How does a binder grip a surface that is partly greasy and partly polar? The target, a cyanophage baseplate Pam3 plug gp18 domain-containing protein from Alcaligenaceae, offers hydrophobic side chains on strands, beside charged groups and loop backbone. Covering the former sheds water favorably, while burying the latter is costly without hydrogen-bond partners.

Target: MIEITLKAGSANAHQRFTQRLGDNLLEFRVNYLAYQEVPLWVLDIYRDGAPVALGLGLNSGAVMTEGYNLPDDIGRLIFVGAEATLDNLGKDNHLVWLPA

Starting binder, a nanobody: QVQLQESGGGLVQAGESLRLSCAASGGTLSTYNVGWFRQAPGKEREFVASILWDSGFTYAMDFVKGRFTISRDNSKNTLYLQMNSLKPEDTAVYYCAADAGRVLTDSNSDVDYWGQGTQVTVSS

Backbone model:
Amino acid sequence: MIEITLKAGSANAHQRFTQRLGDNLLEFRVNYLAYQEVPLWVLDIYRDGAPVALGLGLNSGAVMTEGYNLPDDIGRLIFVGAEATLDNLGKDNHLVWLPA
Amino acid sequence: QVQLQESGGGLVQAGESLRLSCAASGGTLSTYNVGWFRQAPGKEREFVASILWDSGFTYAMDFVKGRFTISRDNSKNTLYLQMNSLKPEDTAVYYCAADAGRVLTDSNSDVDYWGQGTQVTVSS
């Protein structure tokens, strides 16, 4: 299992990085959507510019087990800890990958 | 509907251990995300620890890490909380909880099922 590093704060409200999940090298795009009725952090995942999974809400307790546009079962992304705010992402909460 | 019943609470002295059990009936715990919460007098209910039944992945609050261990026994349809090195601040009613959709975490979101609770009292 791997904890995926996330950065908090307005300076990181639109962050992207590469992350390996098993044999897949992916681009993670993490954005804070302040304009919604309840602001939230959202994860989008790409491979070579093509979407793998879009609109994954980083809500406390979320289990993301389906919807990956990849040929292999890559396991689960889970989000645990305190509800994510602009300033606490990756500090009081954890994005964790559990392999298949 | 699953029904949850906690047991194993009691009065102990600081430094002692207790093991809490949560037996389920009317449903199978392996189909839920399960965990423990506690509520001290005059305080809000707070998350303690959770386990993903199939993987054994556990998540626990920092204030109990190294002292409390969550575990499960599928054959007995039972969730456990082993509490070691108990402190007076651990005094609370401990609740078993189960949710069909979300892993139980620090955030007290809508939990599908709660047990009745078991009192743990730790004297100095």

Residues are numbered sequentially along each chain, without an antibody scheme, and all mutations are in the binder. Binding was never measured; every structure and outcome here is computed.

## Mutant 1

What follows from changing tyrosine 59 to tryptophan in CDR2 and threonine 105 to valine in CDR3?

Prediction: The mutant ranks far lower than the start, with no reliable binding pose. Tyr59 lay against target Val80 and Gly81, while Thr105 hydrogen-bonded to target Ser60 and the Gly81 backbone. Valine has no hydroxyl and tryptophan needs more room, so either could be responsible.

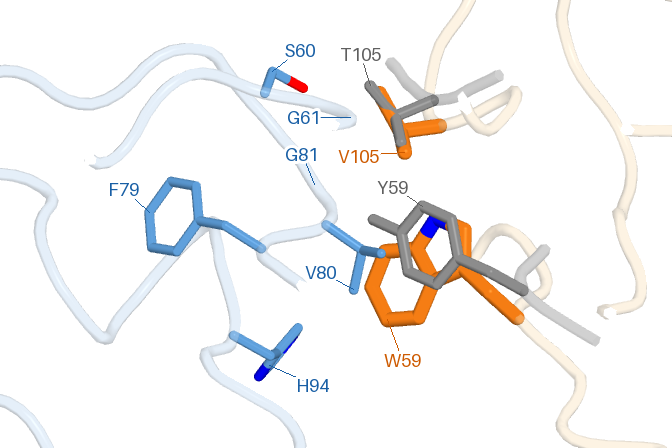
Tyrosine 59 to tryptophan and threonine 105 to valine near target Ser60, Val80 and Gly81, with old side chains gray, new ones orange and target residues blue. The close-ups each come from a single predicted structure, whose polar contacts are dashed; the discussion ignores those that don't recur across predictions.

## Mutant 2

How about tyrosine 59 to leucine with serine 107 to lysine in CDR3?

Prediction: The pair is strongly deleterious and leaves the pose uncertain. Ser107 touched target Glu83, which lysine might complement, but any attraction seems insufficient to offset the longer side chain or the lost ring at 59.

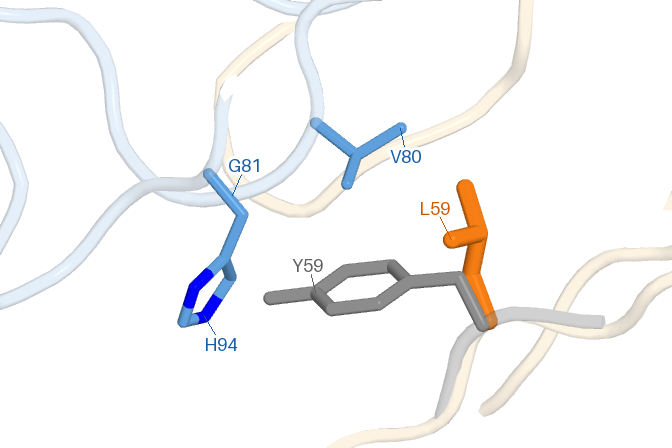
Tyrosine 59 to leucine, overlaid on the earlier pose, near target Val80 and Gly81.

## Mutant 3

What do phenylalanine 57 to tryptophan, glycine 101 to arginine and aspartate 106 to glutamine do?

Prediction: Together they are beneficial, giving a new best design so far. In CDR2, Trp57 keeps target Val96 and Leu98 but trades Met1 and Ile78 for Val80. In CDR3, Arg101 only grazes target Val63, as glycine did. Gln106 touches target Gly81 but loses aspartate's bond to the Ala82 backbone, and binder Thr105 loses its bond to Gly81. These contacts do not readily explain the gain.

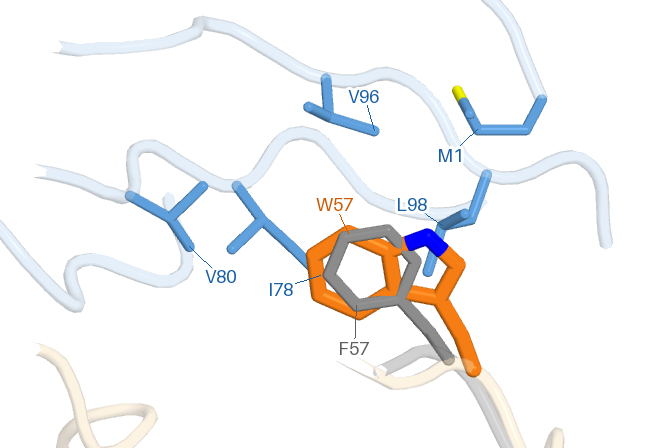
Phenylalanine 57 to tryptophan near target Val80, Val96 and Leu98.

## Mutant 4

Building on mutant 3, what about leucine 52 to isoleucine and tryptophan 57 to tyrosine?

Prediction: This ranks higher and becomes the best design so far. Ile52, in CDR2, adds target Leu98 to leucine's contact with Ile78. Tyr57 gives up target Val80 but regains Met1 and Ile78, keeping Val96 and Leu98. The pair may cover this hydrophobic patch more snugly.

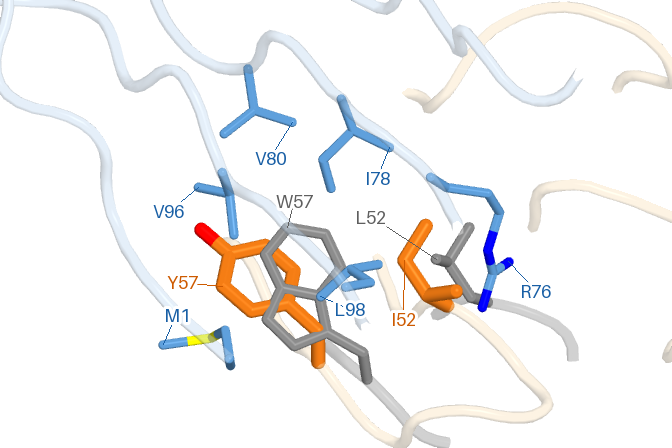
Leucine 52 to isoleucine and tryptophan 57 to tyrosine near target Ile78, Val96 and Leu98.

## Mutant 5

What is the effect of glutamine 106 to aspartate with serine 107 to threonine?

Prediction: They are harmful, so mutant 4 stays. Asp106 restores the bond to the target Ala82 backbone. Ser107 had bonded to the target Glu83 backbone, whereas Thr107 bonds to Ser60 and Glu83. Extra hydrogen bonds need not help, perhaps because polar groups must first give up water.

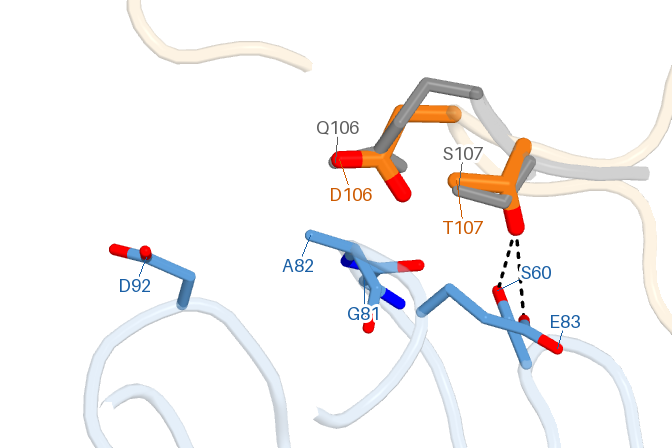
Glutamine 106 to aspartate and serine 107 to threonine near target Ser60, Ala82 and Glu83.

## Mutant 6

How does CDR2 respond to aspartate 54 to serine and serine 55 to asparagine?

Prediction: The complex is greatly destabilized, and no dependable pose emerges. Asp54 formed a salt bridge with target Arg76, and Ser55 rested on target Leu98. Losing the charge pair is a plausible cause, though asparagine's bulk may contribute.

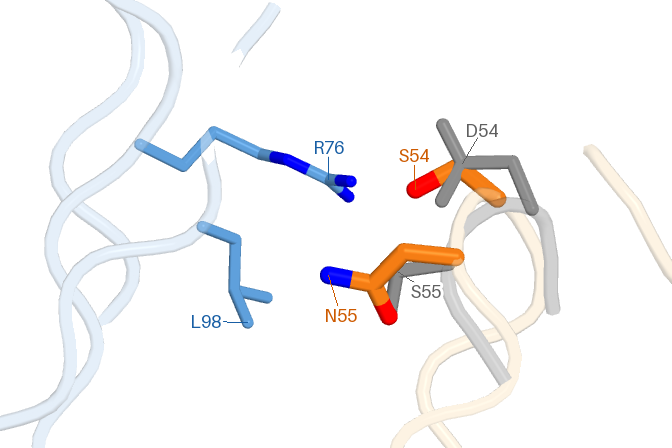
Aspartate 54 to serine and serine 55 to asparagine, overlaid on the earlier pose, near target Arg76 and Leu98.

## Mutant 7

What comes of serine 55 to leucine, tyrosine 57 to lysine and threonine 105 to leucine?

Prediction: The trio is very harmful, with no clear pose. Lysine replaces the ring on the target's hydrophobic patch with a charged chain, and Leu105 cannot keep the bond to target Ser60. Leu55 might also crowd target Leu98.

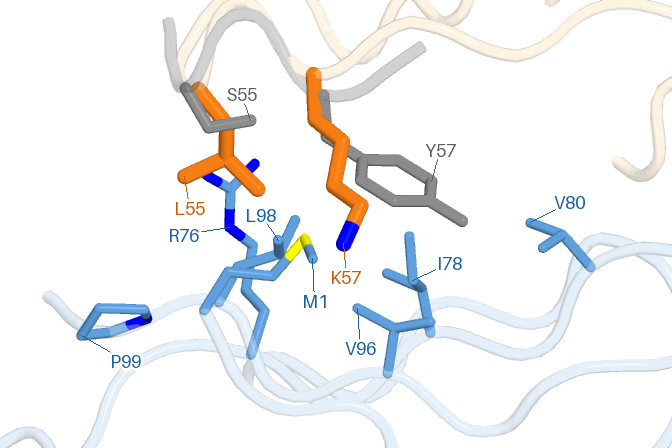
Serine 55 to leucine and tyrosine 57 to lysine, overlaid on the earlier pose, near target Ile78 and Leu98.

## Mutant 8

Where do tyrosine 57 to phenylalanine, glutamine 106 to alanine and serine 107 to glycine lead?

Prediction: The mutant ranks much lower. Phe57 keeps tyrosine's contacts and adds target Val80. Ala106, however, hardly reaches target Gly81, Gly107 swaps target Glu83 for a backbone bond to Gly81, and binder Thr105 switches its bond from target Ser60 to Gly81. A loosened CDR3 may be the cost.

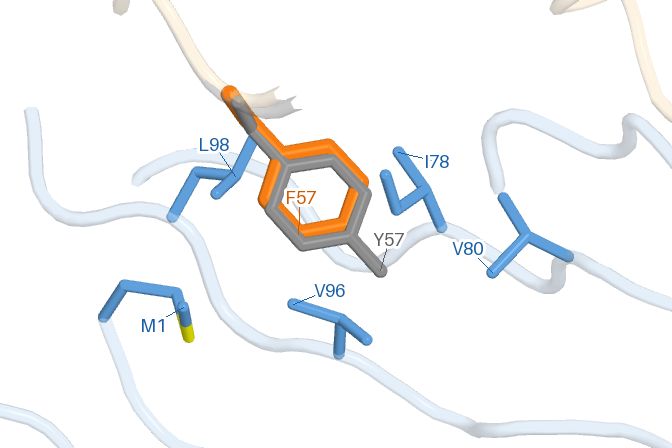
Tyrosine 57 to phenylalanine near target Ile78, Val80 and Leu98.

## Mutant 9

What happens with tyrosine 59 to phenylalanine and serine 107 to tyrosine?

Prediction: These are highly deleterious, and the pose is unresolved. Position 59 loses only a hydroxyl, while 107 gains a large ring that may not fit where serine met target Glu83.

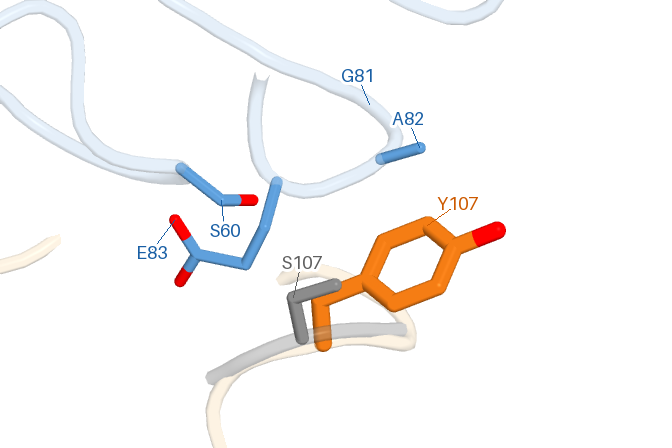
Serine 107 to tyrosine near target Ala82 and Glu83.

## Mutant 10

How do isoleucine 52 to lysine, serine 55 to phenylalanine and tyrosine 59 to phenylalanine fare?

Prediction: They rank far lower, without a trustworthy pose. Lysine brings charge to where Ile52 met target Ile78 and Leu98, and Phe55 adds bulk nearby. Both could disrupt packing, as could the change at 59.

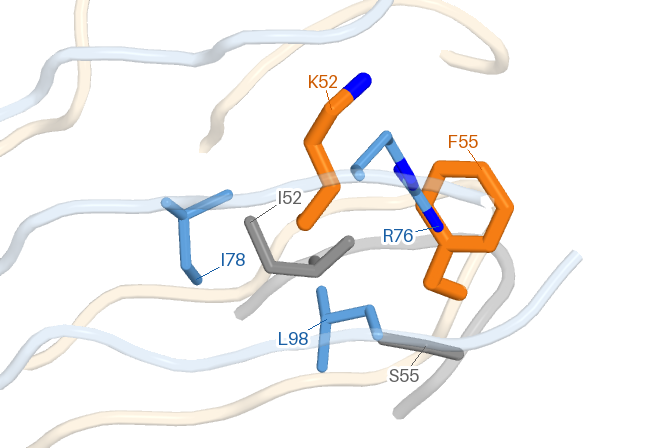
Isoleucine 52 to lysine and serine 55 to phenylalanine, overlaid on the earlier pose, near target Ile78 and Leu98.

## Mutant 11

What if tyrosine 57 to phenylalanine accompanies glutamine 106 to proline?

Prediction: The complex is sharply destabilized. Phe57 trades target Ile78 for Val80, and Pro106 keeps target Gly81 but loses Ala82. Proline restricts the backbone, which may suit this loop poorly.

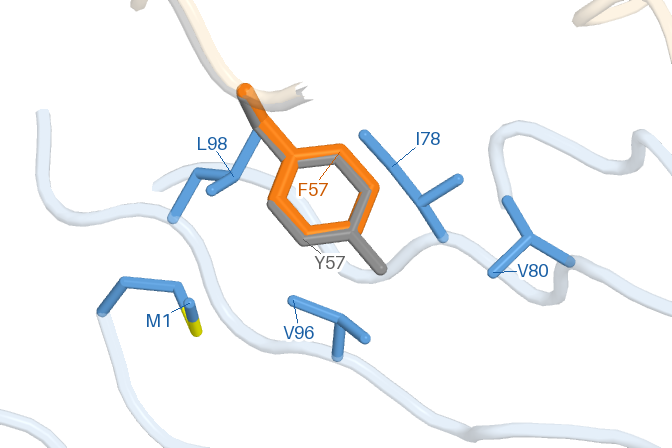
Tyrosine 57 to phenylalanine near target Ile78, Val80 and Val96.

## Mutant 12

What do threonine 105 to glutamine and serine 107 to leucine bring?

Prediction: They do great harm, leaving no credible pose. Both replace small hydroxyl side chains at positions that bonded to target Ser60 and Glu83. Glutamine is polar too, so size may matter alongside polarity.

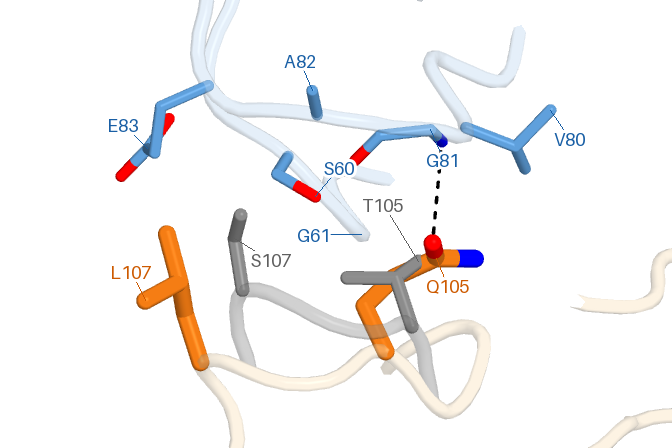
Threonine 105 to glutamine and serine 107 to leucine near target Ser60 and Glu83.

## Mutant 13

What results from tyrosine 57 to glutamine, tyrosine 59 to phenylalanine and arginine 102 to histidine?

Prediction: The combination is strongly deleterious. Gln57 loses target Ile78 and Val96, and Phe59 exchanges target Gly81 for Met1. In CDR3, His102 still touches target Gly61 but lacks arginine's bond to the Ser60 backbone. Both loops appear to lose grip.

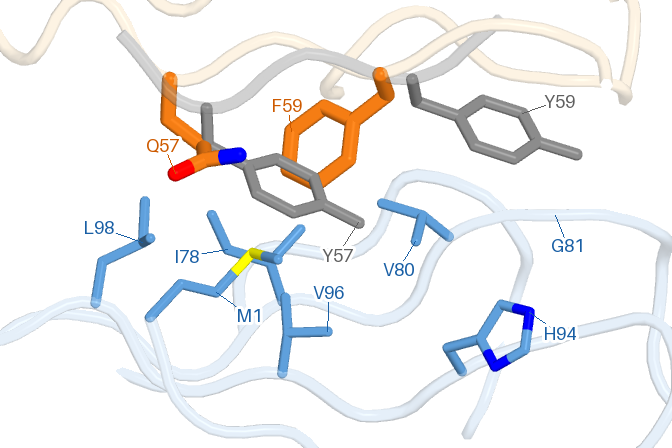
Tyrosine 57 to glutamine and tyrosine 59 to phenylalanine near target Met1, Val80 and Leu98.

## Mutant 14

How about asparagine 33 to glutamine, arginine 102 to isoleucine and valine 103 to isoleucine?

Prediction: This ranks much lower, with no settled pose. Asn33, in CDR1, only brushed target Val63. The likelier causes are losing Arg102's hydrogen bond or enlarging Val103, which paired backbone to backbone with target Gly61.

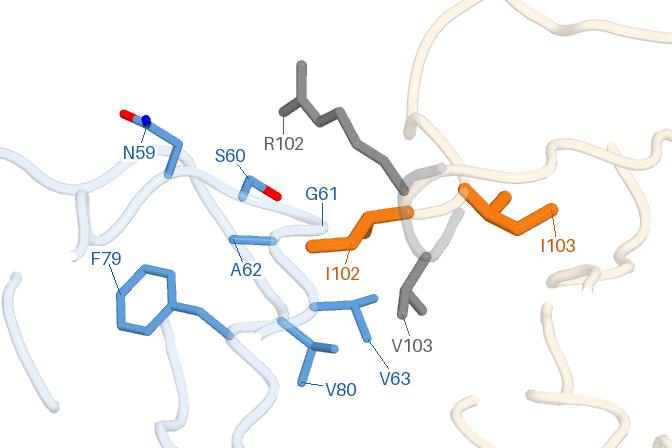
Arginine 102 to isoleucine and valine 103 to isoleucine, overlaid on the earlier pose, near target Ser60 and Gly61.

## Mutant 15

What follows tyrosine 57 to phenylalanine, glutamine 106 to aspartate and serine 107 to asparagine?

Prediction: They are deleterious. Phe57 matches tyrosine's contacts and Asp106 gains a bond to the target Ala82 backbone, but Asn107 loses the bond to target Glu83, and binder Val103 leaves target Val80. The drop is milder than in mutants 8 and 11, suggesting that Phe57 alone does not explain those.

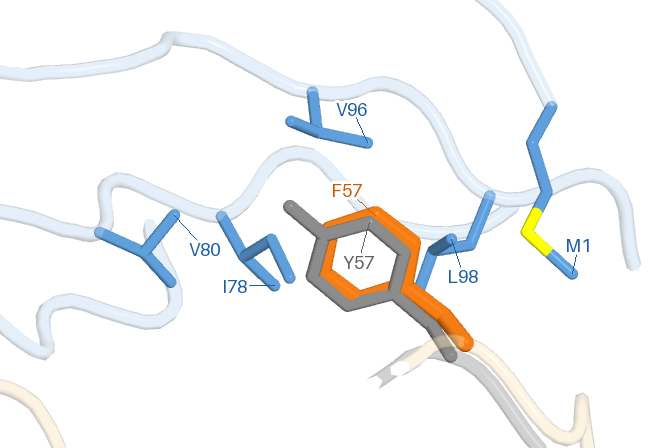
Tyrosine 57 to phenylalanine near target Met1, Ile78 and Leu98.

## Mutant 16

How does tyrosine 59 to histidine combine with threonine 105 to valine?

Prediction: The pair greatly destabilizes the complex, whose pose becomes unclear. Histidine offers target Val80 a smaller, more polar ring. As in mutant 1, valine removes the hydroxyl at 105, a possible shared cause.

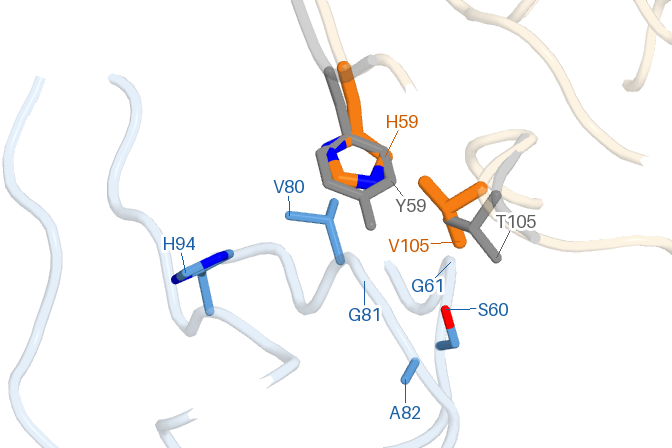
Tyrosine 59 to histidine and threonine 105 to valine near target Ser60 and Val80.

## Mutant 17

What about tyrosine 57 to leucine, tyrosine 59 to phenylalanine and serine 107 to glutamate?

Prediction: The mutant ranks far lower. Leu57 misses target Ile78 and Val96, hinting that hydrophobicity cannot replace a ring's breadth. Phe59 shifts from target Gly81 to Ile78. Glu107 loses serine's hydrogen bond and may repel target Glu83.

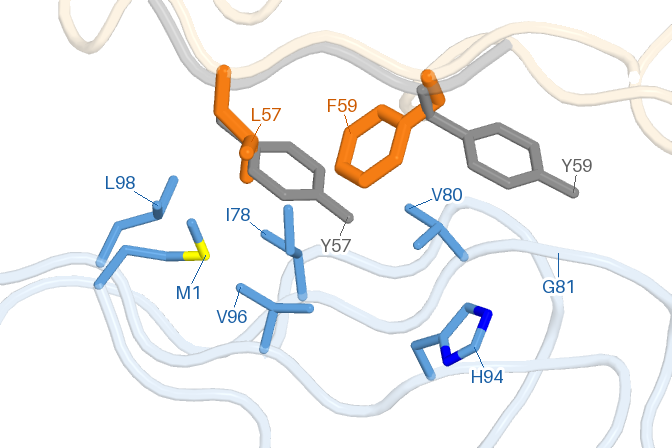
Tyrosine 57 to leucine and tyrosine 59 to phenylalanine near target Ile78, Val80 and Leu98.

## Mutant 18

What do aspartate 54 to asparagine, tyrosine 57 to lysine and tyrosine 59 to arginine do?

Prediction: They are severely harmful, and no convincing pose remains. Asparagine cannot form the salt bridge to target Arg76, and two positive side chains replace rings that covered hydrophobic surface, probably compounding the loss.

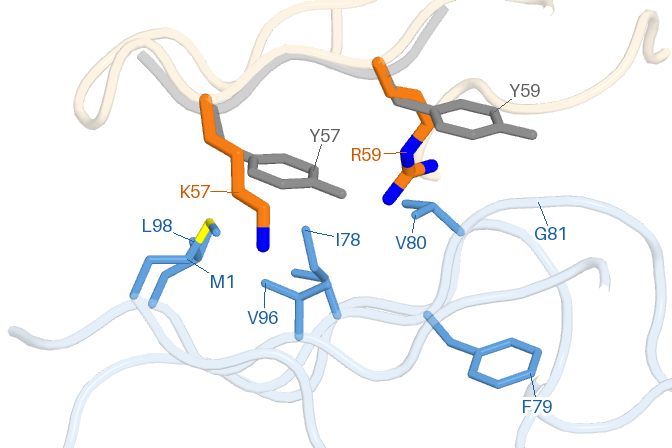
Tyrosine 57 to lysine and tyrosine 59 to arginine, overlaid on the earlier pose, near target Ile78 and Val80.

## What the target wants

Mutant 4 is the best overall, carrying Ile52, Tyr57, Arg101 and Gln106. It ranks far higher than the start, with a confidently predicted interface.

Final binder: QVQLQESGGGLVQAGESLRLSCAASGGTLSTYNVGWFRQAPGKEREFVASIIWDSGYTYAMDFVKGRFTISRDNSKNTLYLQMNSLKPEDTAVYYCAADARRVLTQSNSDVDYWGQGTQVTVSS

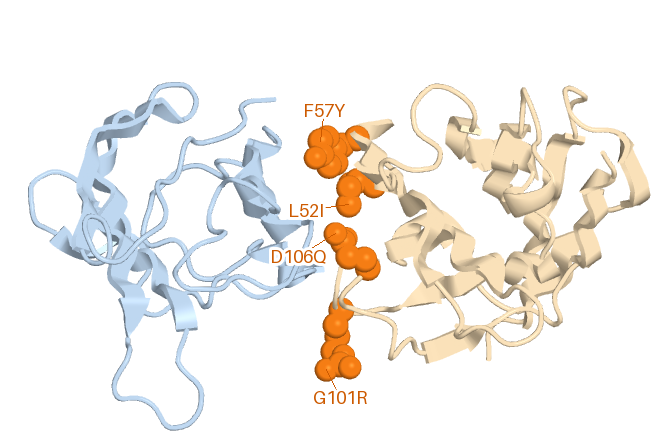
The final complex, with the target pale blue, the binder pale orange and side chains that differ from the start as orange spheres.

Mutations always came in groups, so individual preferences are inferences. In CDR2, the predictions favor isoleucine at 52 and an aromatic ring at 57 over the target's Met1, Ile78, Val96 and Leu98 patch. They also favor aspartate at 54 opposite target Arg76, a small serine at 55, and tyrosine at 59 against target Val80 and Gly81.

In CDR3, they favor Arg102 and Val103 along target Ser60 and Gly61, glutamine at 106, and small hydroxyl side chains, Thr105 and Ser107, bonding to target Ser60 and Glu83. They disfavor charge on the hydrophobic patch, bulk at 55, 105 or 107, and replacing Asp54 or Tyr59.